# Minibinder mutations against a Ferroplasma adenosine monophosphate-protein transferase

The target was adenosine monophosphate-protein transferase from Ferroplasma.

Target sequence: MEIVAVEINKPEDVNIILGYSHFIKTVEDMNEIIKTTIPGCEYAIVFSEASGDKLIRYEGNNKELIDCGIENIKKISAGHTFMILLRNAFPINILPQLKMTQELGAIFAATANPIKVILAKTENTNAVIGVADGYSPVGVETDKDKEKRRKFLRDIGYKS

Starting binder: GKYNLNEEERRFAKRAFRQALRVKKEYGSENLYRLVLVNSYLKARRLGFSDRLLKAFVDGIKGPPLSEEEIDRLFN

Backbone model:
Amino acid sequence: MEIVAVEINKPEDVNIILGYSHFIKTVEDMNEIIKTTIPGCEYAIVFSEASGDKLIRYEGNNKELIDCGIENIKKISAGHTFMILLRNAFPINILPQLKMTQELGAIFAATANPIKVILAKTENTNAVIGVADGYSPVGVETDKDKEKRRKFLRDIGYKS
Amino acid sequence: GKYNLNEEERRFAKRAFRQALRVKKEYGSENLYRLVLVNSYLKARRLGFSDRLLKAFVDGIKGPPLSEEEIDRLFN
């Protein structure tokens, strides 16, 4: 079995959510979630249908992000894989709602980092077996690093 | 003012935009400026503030960062 890494292309100010979802309803449910959570963000949702028409299905409000998502999903070429691209909104804003959708199977990544998608190639499709997200760690945080982290999280309003 | 906010909403907006501006200056990041405004938008919606205040946050997220003077002009 051949295992390959596919590099995902995206603009620098864009976050990606990559996951598995079992039905084409995905694009409509995720469109509703994003539109109702952060009005005015730029986004795209792309989904690879695994059977039937076997089409890339999509929703979004930004052509650049839609085109980017379609190109990435073509590279992955794995049934039931979806990608969300977000600008001016962040994965933490929508992840809880995404996890509650009926058709969601898994989230593989939610990140602004460069990612590589690790695929096992099969005869008719690919299987996503993992995601390499960003960089390997270079050390363990010190007490000074902990204080910086605590301040940062409070400054941006993620903790109180 | 532009958004026709009540006093509580003006205070909330002013605090939020000033915090976003402080974060932008401290960390050198427009993206974090917008992140703070997104957090403030969600908090304002959760607390049941008006659609007028929510629009102020949406405009701030989409537009360029406000200066201290612009914040005062919009929310005093």

All structures and effects on binding were computed predictions, and none was measured.

## 1. Candidate p.Asn31Met

The p.Asn31Met mutation was predicted to boost affinity for the target. In binder helix 2, Asn31 had rested against target Phe90. Methionine kept that contact and also reached target Asp13. Its longer, nonpolar side chain probably covered the aromatic ring better than a small amide could. This candidate became the running best.

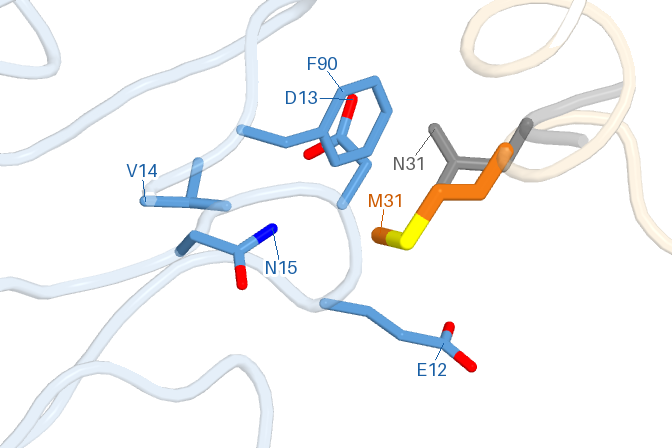
The p.Asn31Met site near target Asp13 and Phe90, with the old side chain in gray, the new one in orange and target residues in blue. These views use one predicted model apiece and draw its polar contacts as dashes; the text counts only contacts that most of the models share.

## 2. Candidate p.Lys62Ala

Binding-wise, the p.Lys62Ala variant was predicted to be essentially unchanged. Lys62, in binder helix 3, lay against target Gly40, whereas alanine only grazed target Asn88. The lysine contact apparently contributed little. The mutation was not kept.

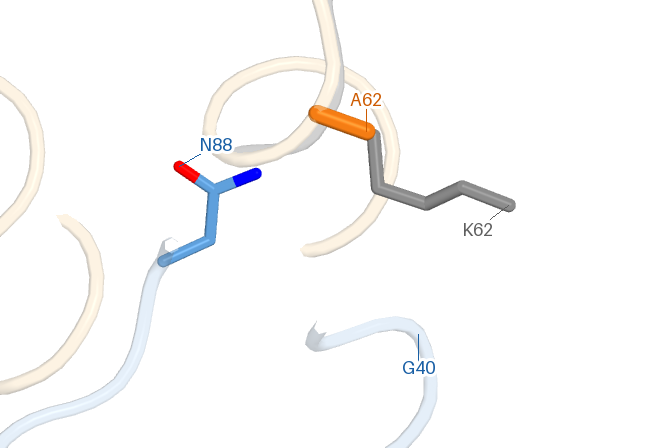
The p.Lys62Ala site with target Gly40 and Asn88.

## 3. Candidate p.Tyr27Phe

With p.Tyr27Phe, predicted affinity worsened sharply. Tyr27, in binder helix 1, had contacted target Phe152 and Asp155 and hydrogen-bonded to the aspartate. The variant could not be placed reliably on the target, so its contacts were unknown. Because phenylalanine lacks only the hydroxyl, that hydrogen bond was probably an important anchor. Tyr27 was retained.

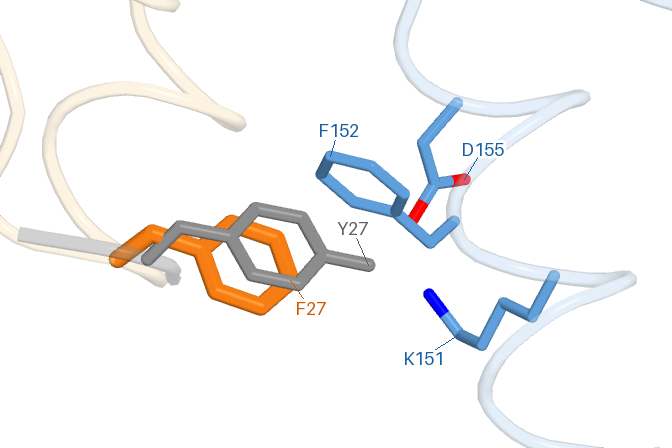
The p.Tyr27Phe variant laid onto the earlier design's pose, beside target Lys151, Phe152 and Asp155.

## 4. Candidate p.Met31Leu with p.Leu42Val

Together, p.Met31Leu and p.Leu42Val compromised predicted affinity. Leucine at position 31 preserved the contacts with target Asp13 and Phe90. Farther along helix 2, Leu42 had sat against target Ile38, but the shorter valine only brushed Ile38 and Asn93. Binder Val38 also lost its contact with target Ile38. Looser hydrophobic packing was a plausible cause, although neither mutation was tested alone. Both were discarded.

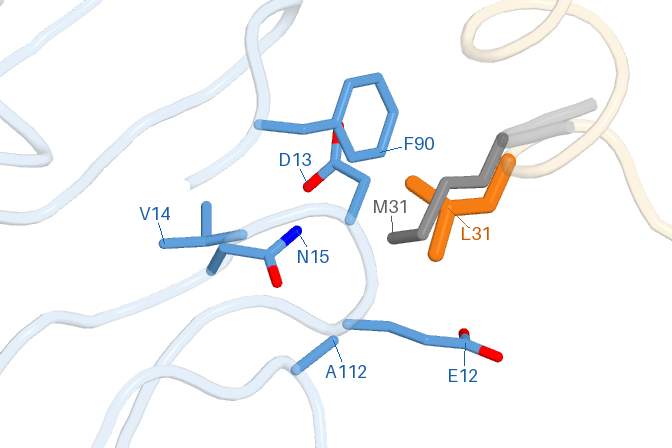
The p.Met31Leu site with nearby target residues, including Asp13 and Phe90.

## 5. Candidate p.Leu35Glu with p.Leu74Ile

Predicted binding of the p.Leu35Glu, p.Leu74Ile variant was improved. Leu35, in helix 2, had touched target Phe90, Ile156 and Tyr158. Glutamate gave up Ile156, stayed against both aromatic rings and added a hydrogen bond to Tyr158, whose hydroxyl is a good partner for a carboxylate. Position 74, in helix 4, had no persistent target contact with either residue. The contacts thus pointed to Glu35, although the pairing left the credit uncertain. Both mutations joined Met31 in the running best.

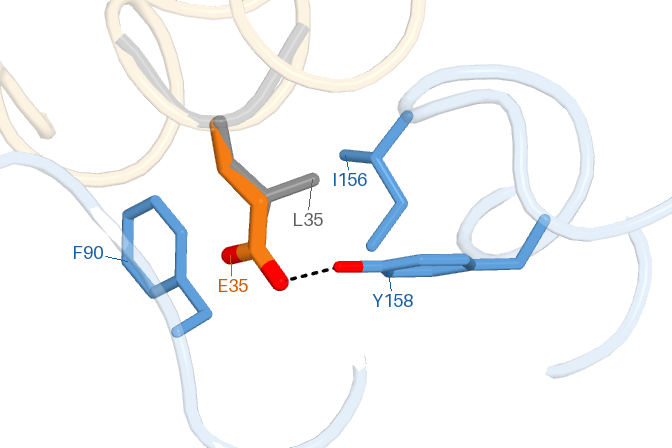
The p.Leu35Glu site with target Phe90, Ile156 and Tyr158.

## 6. Candidate p.Lys62Ala

On the new running best, p.Lys62Ala left predicted affinity about level. Lysine's contact with target Gly40 gave way to marginal contacts with Gly40 and Asn88. Again, neither the long side chain nor its charge seemed necessary. Lys62 remained.

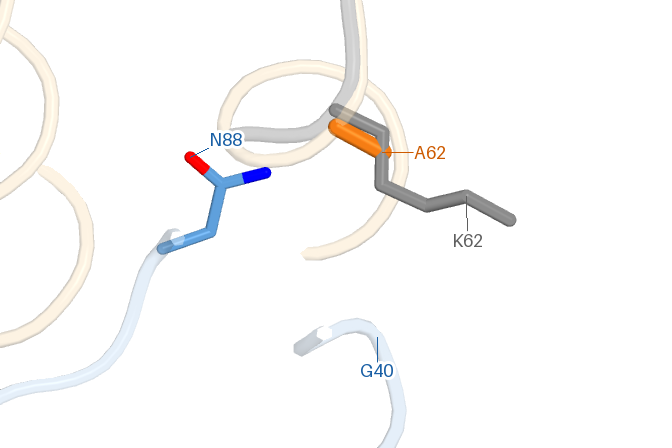
The p.Lys62Ala mutation beside target Gly40 and Asn88.

## 7. Candidate p.Gln19Asn with p.Arg34His

The p.Gln19Asn and p.Arg34His mutations were together predicted to compromise affinity. In helix 1, the shorter Asn19 kept glutamine's hydrogen bond to the backbone of target Asp155. In helix 2, Arg34 had skimmed target Asn88 and Phe90, while histidine settled against Asn88. Binder Ile61 also gained a backbone hydrogen bond to target Asn88. These contacts did not explain the decline, and neither mutation was carried forward.

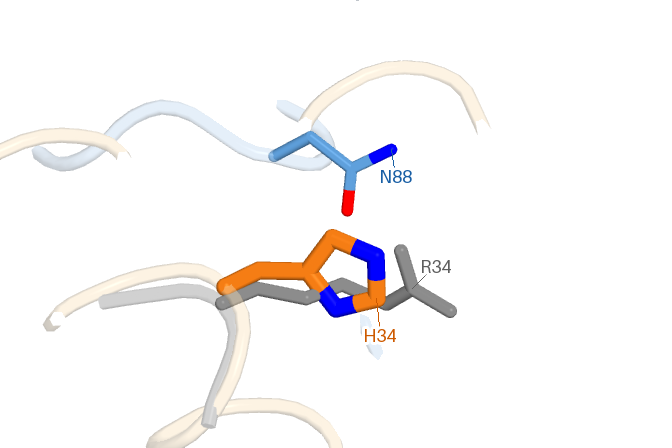
The p.Arg34His site with target Asn88.

## 8. Candidate p.Leu37Val

In binding terms, the p.Leu37Val variant was predicted to be about the same. Neither side chain at this helix 2 position made lasting contact with the target. Elsewhere, binder Ile61 moved from target Asn88 to Gly40, and binder Arg45 lost its hydrogen bond to the backbone of target Thr37. These shifts had no evident net cost. The running best stood.

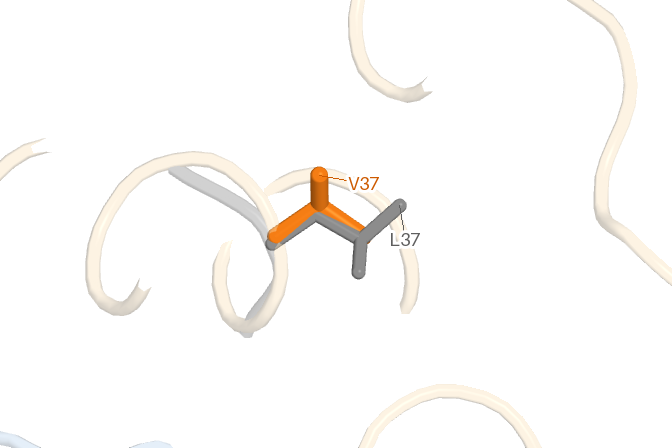
The p.Leu37Val site, with no target residue close enough to be drawn.

## 9. Candidate p.Glu35Gln with p.Lys62Arg

For p.Glu35Gln with p.Lys62Arg, predicted affinity was much worse. Gln35 retained the contacts with target Phe90 and Tyr158, including the hydrogen bond to Tyr158. Arg62 stayed against target Gly40 and added a hydrogen bond to its backbone. Lost contacts therefore could not account for the drop. Removal of the negative charge at position 35 was one possibility, which this pair could not establish. Both mutations were rejected.

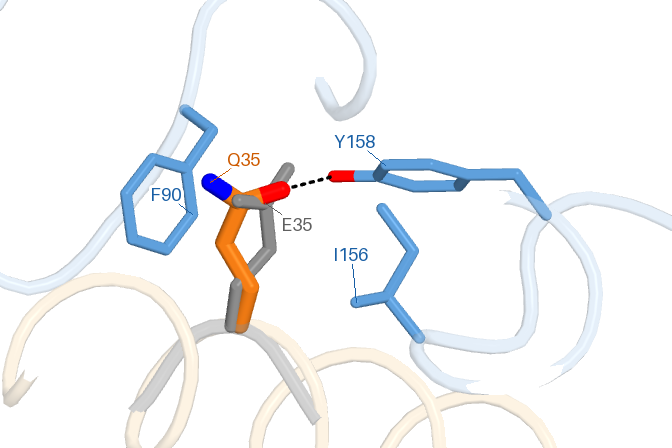
The p.Glu35Gln site with target Phe90, Ile156 and Tyr158.

## 10. Candidate p.Asn39Leu

The p.Asn39Leu mutation severely compromised predicted affinity. Asn39, in helix 2, had hydrogen-bonded to the backbone of target Ile156 and leaned on Tyr158. Leucine touched Ile156, Gly157 and Tyr158, and binder Leu32 gained contact with target Ile156, but the hydrogen bond was gone. The added packing probably could not compensate for covering a polar backbone group without giving it a partner. Asn39 was kept.

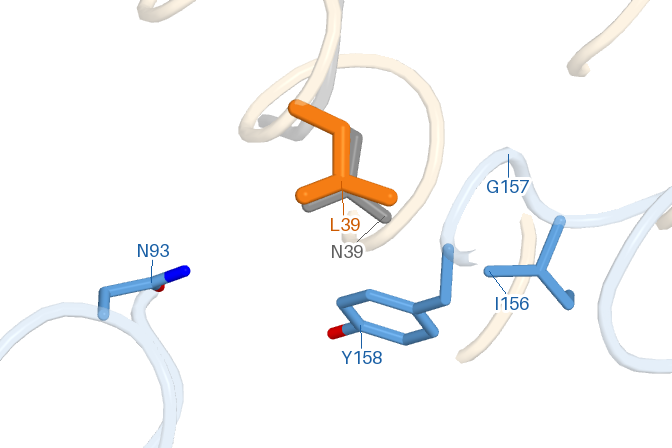
The p.Asn39Leu site with target Asn93, Ile156, Gly157 and Tyr158.

## 11. Candidate p.Leu37Val with p.Lys62Ala

Modelled binding of the p.Leu37Val, p.Lys62Ala variant was essentially unchanged. Val37 still had no stable target contact, and Ala62 traded lysine's hold on target Gly40 for faint contacts with Gly40 and Asn88. Binder Arg34 now lay against target Asn88 and hydrogen-bonded to it, without apparent net benefit. The pair behaved as each mutation had alone and was not adopted.

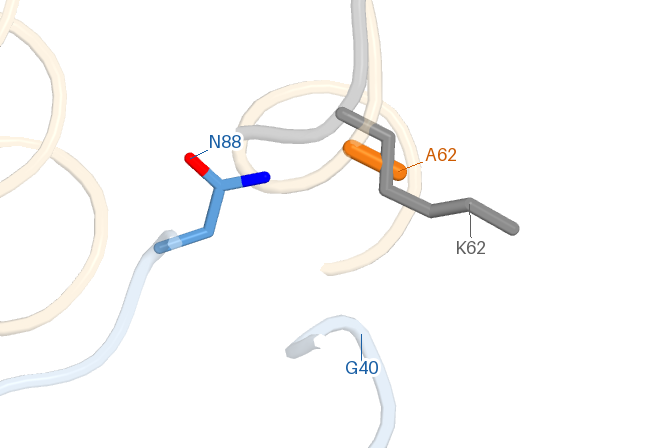
The p.Lys62Ala site in the double variant, with target Gly40 and Asn88.

## 12. Candidate p.Leu42Phe

With p.Leu42Phe, predicted affinity was maintained. The ring contacted target Thr37 and Asn93 in place of leucine's partner, Ile38, and binder Arg45 lost its hydrogen bond to the backbone of target Thr36. The site seemed to accommodate a larger hydrophobic group, with gains and losses perhaps cancelling. Leu42 stayed in the running best.

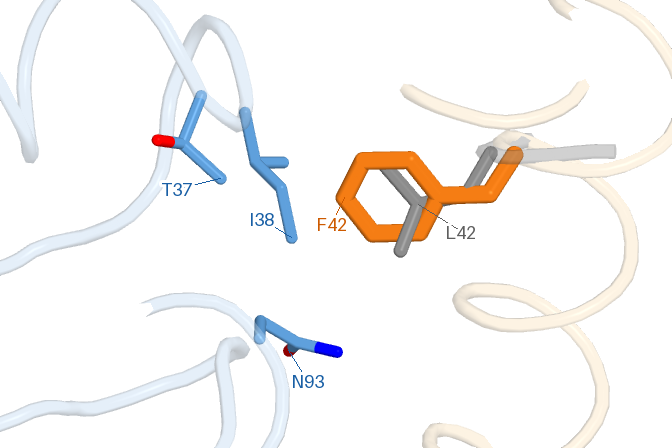
The p.Leu42Phe site with target Thr37, Ile38 and Asn93.

## 13. Candidate p.Val38Leu

The p.Val38Leu mutation was predicted to weaken binding greatly. Binder Val38, in helix 2, had fitted against target Ile38 and Phe90. Leucine kept both and reached target Ala89, but binder Leu42 lost contact with target Ile38. The larger side chain may have crowded a snug site and disturbed the neighbouring packing. Valine was retained.

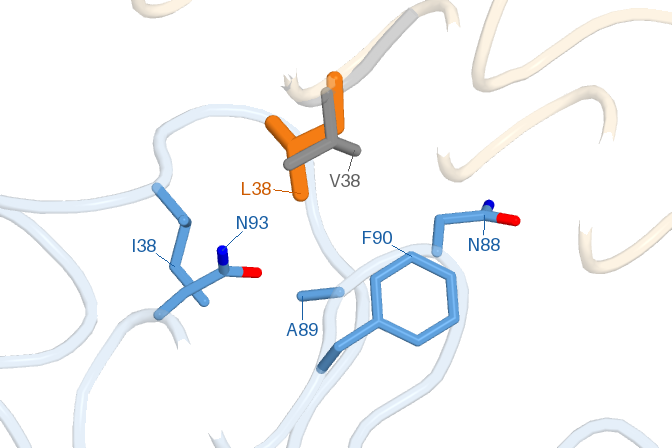
The p.Val38Leu site with surrounding target residues, including Ile38, Ala89 and Phe90.

## 14. Candidate p.Glu35Gln

Binding-wise, the p.Glu35Gln variant was predicted to be severely impaired. This mutation alone was thus sufficient for a large loss like that of candidate 9. Glutamine again preserved the contacts with target Phe90 and Tyr158 and the hydrogen bond to Tyr158, so the contacts offered no explanation. Since the side chains are similar in size, the carboxylate itself probably mattered, perhaps as a stronger hydrogen-bond acceptor. Glu35 remained.

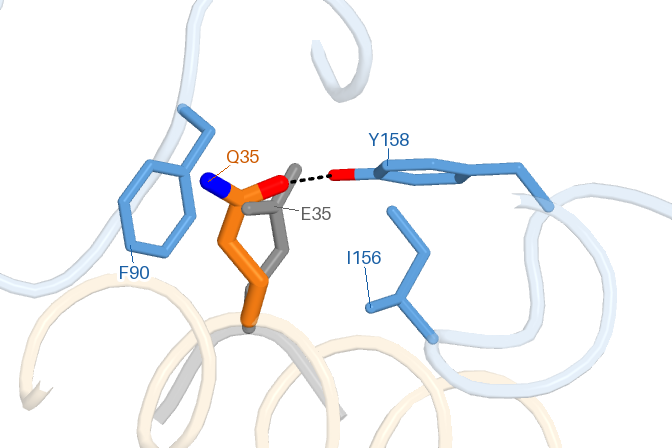
The single p.Glu35Gln mutation beside target Phe90, Ile156 and Tyr158.

## 15. Candidate p.Tyr41Phe

After p.Tyr41Phe, predicted affinity held about steady. Both rings at this helix 2 position rested on target Pro39. Unlike Tyr27, Tyr41 made no hydrogen bond to the target, which probably explained why its hydroxyl was dispensable. The mutation was not carried forward.

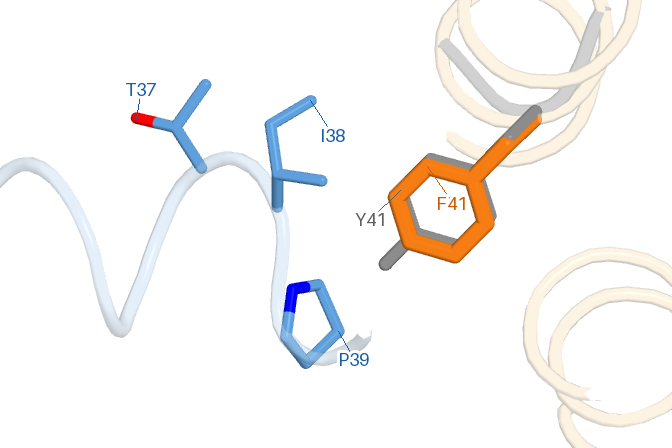
The p.Tyr41Phe site with target Thr37, Ile38 and Pro39.

## 16. Candidate p.Gln19His

The p.Gln19His mutation lowered predicted affinity. Histidine maintained the hydrogen bond to the backbone of target Asp155 and added packing against that residue, so the contacts left the loss unexplained. Glutamine's reach and flexibility may have suited the site better, which would also fit the asparagine variant in candidate 7. Gln19 was retained.

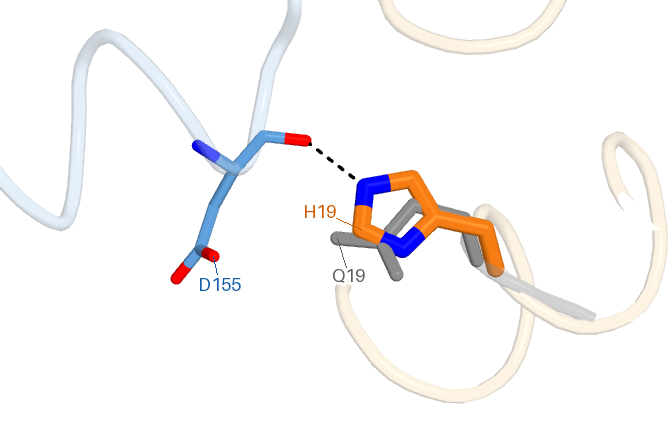
The p.Gln19His site with target Asp155.

## Final design and target preferences

The best design overall was candidate 5, carrying p.Asn31Met, p.Leu35Glu and p.Leu74Ile. It was predicted to bind far better than the starting binder, and its interface was modelled with confidence.

Final binder: GKYNLNEEERRFAKRAFRQALRVKKEYGSEMLYREVLVNSYLKARRLGFSDRLLKAFVDGIKGPPLSEEEIDRIFN

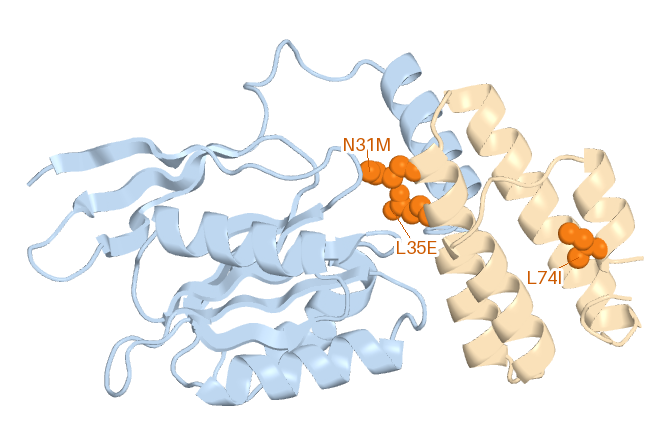
The final complex, with the target in pale blue, the binder in pale orange and side chains that differ from the start as orange spheres.

The predictions favored precise polar partners along target Asp155 to Tyr158: binder Tyr27 for Asp155, Gln19 for its backbone, Asn39 for the Ile156 backbone and Glu35 for Tyr158. Beside these, they favored fitted nonpolar side chains, with Met31 against target Phe90, a compact Val38 against target Ile38 and Phe90, and leucine or phenylalanine at binder position 42. An aromatic ring at binder position 41 sufficed for target Pro39, and binder positions 37 and 62 tolerated smaller residues. The binder's Glu26 salt bridge to target Lys151 and Arg45 hydrogen bonds to the target Thr36 and Thr37 backbone were present in the final design, but neither residue was mutated.

The predictions argued most strongly against removing the binder's Tyr27 hydroxyl, swapping Glu35 for its amide, making Asn39 hydrophobic or enlarging Val38. Added contacts did not by themselves improve predicted binding, which appeared to depend more on the size and chemistry of each side chain.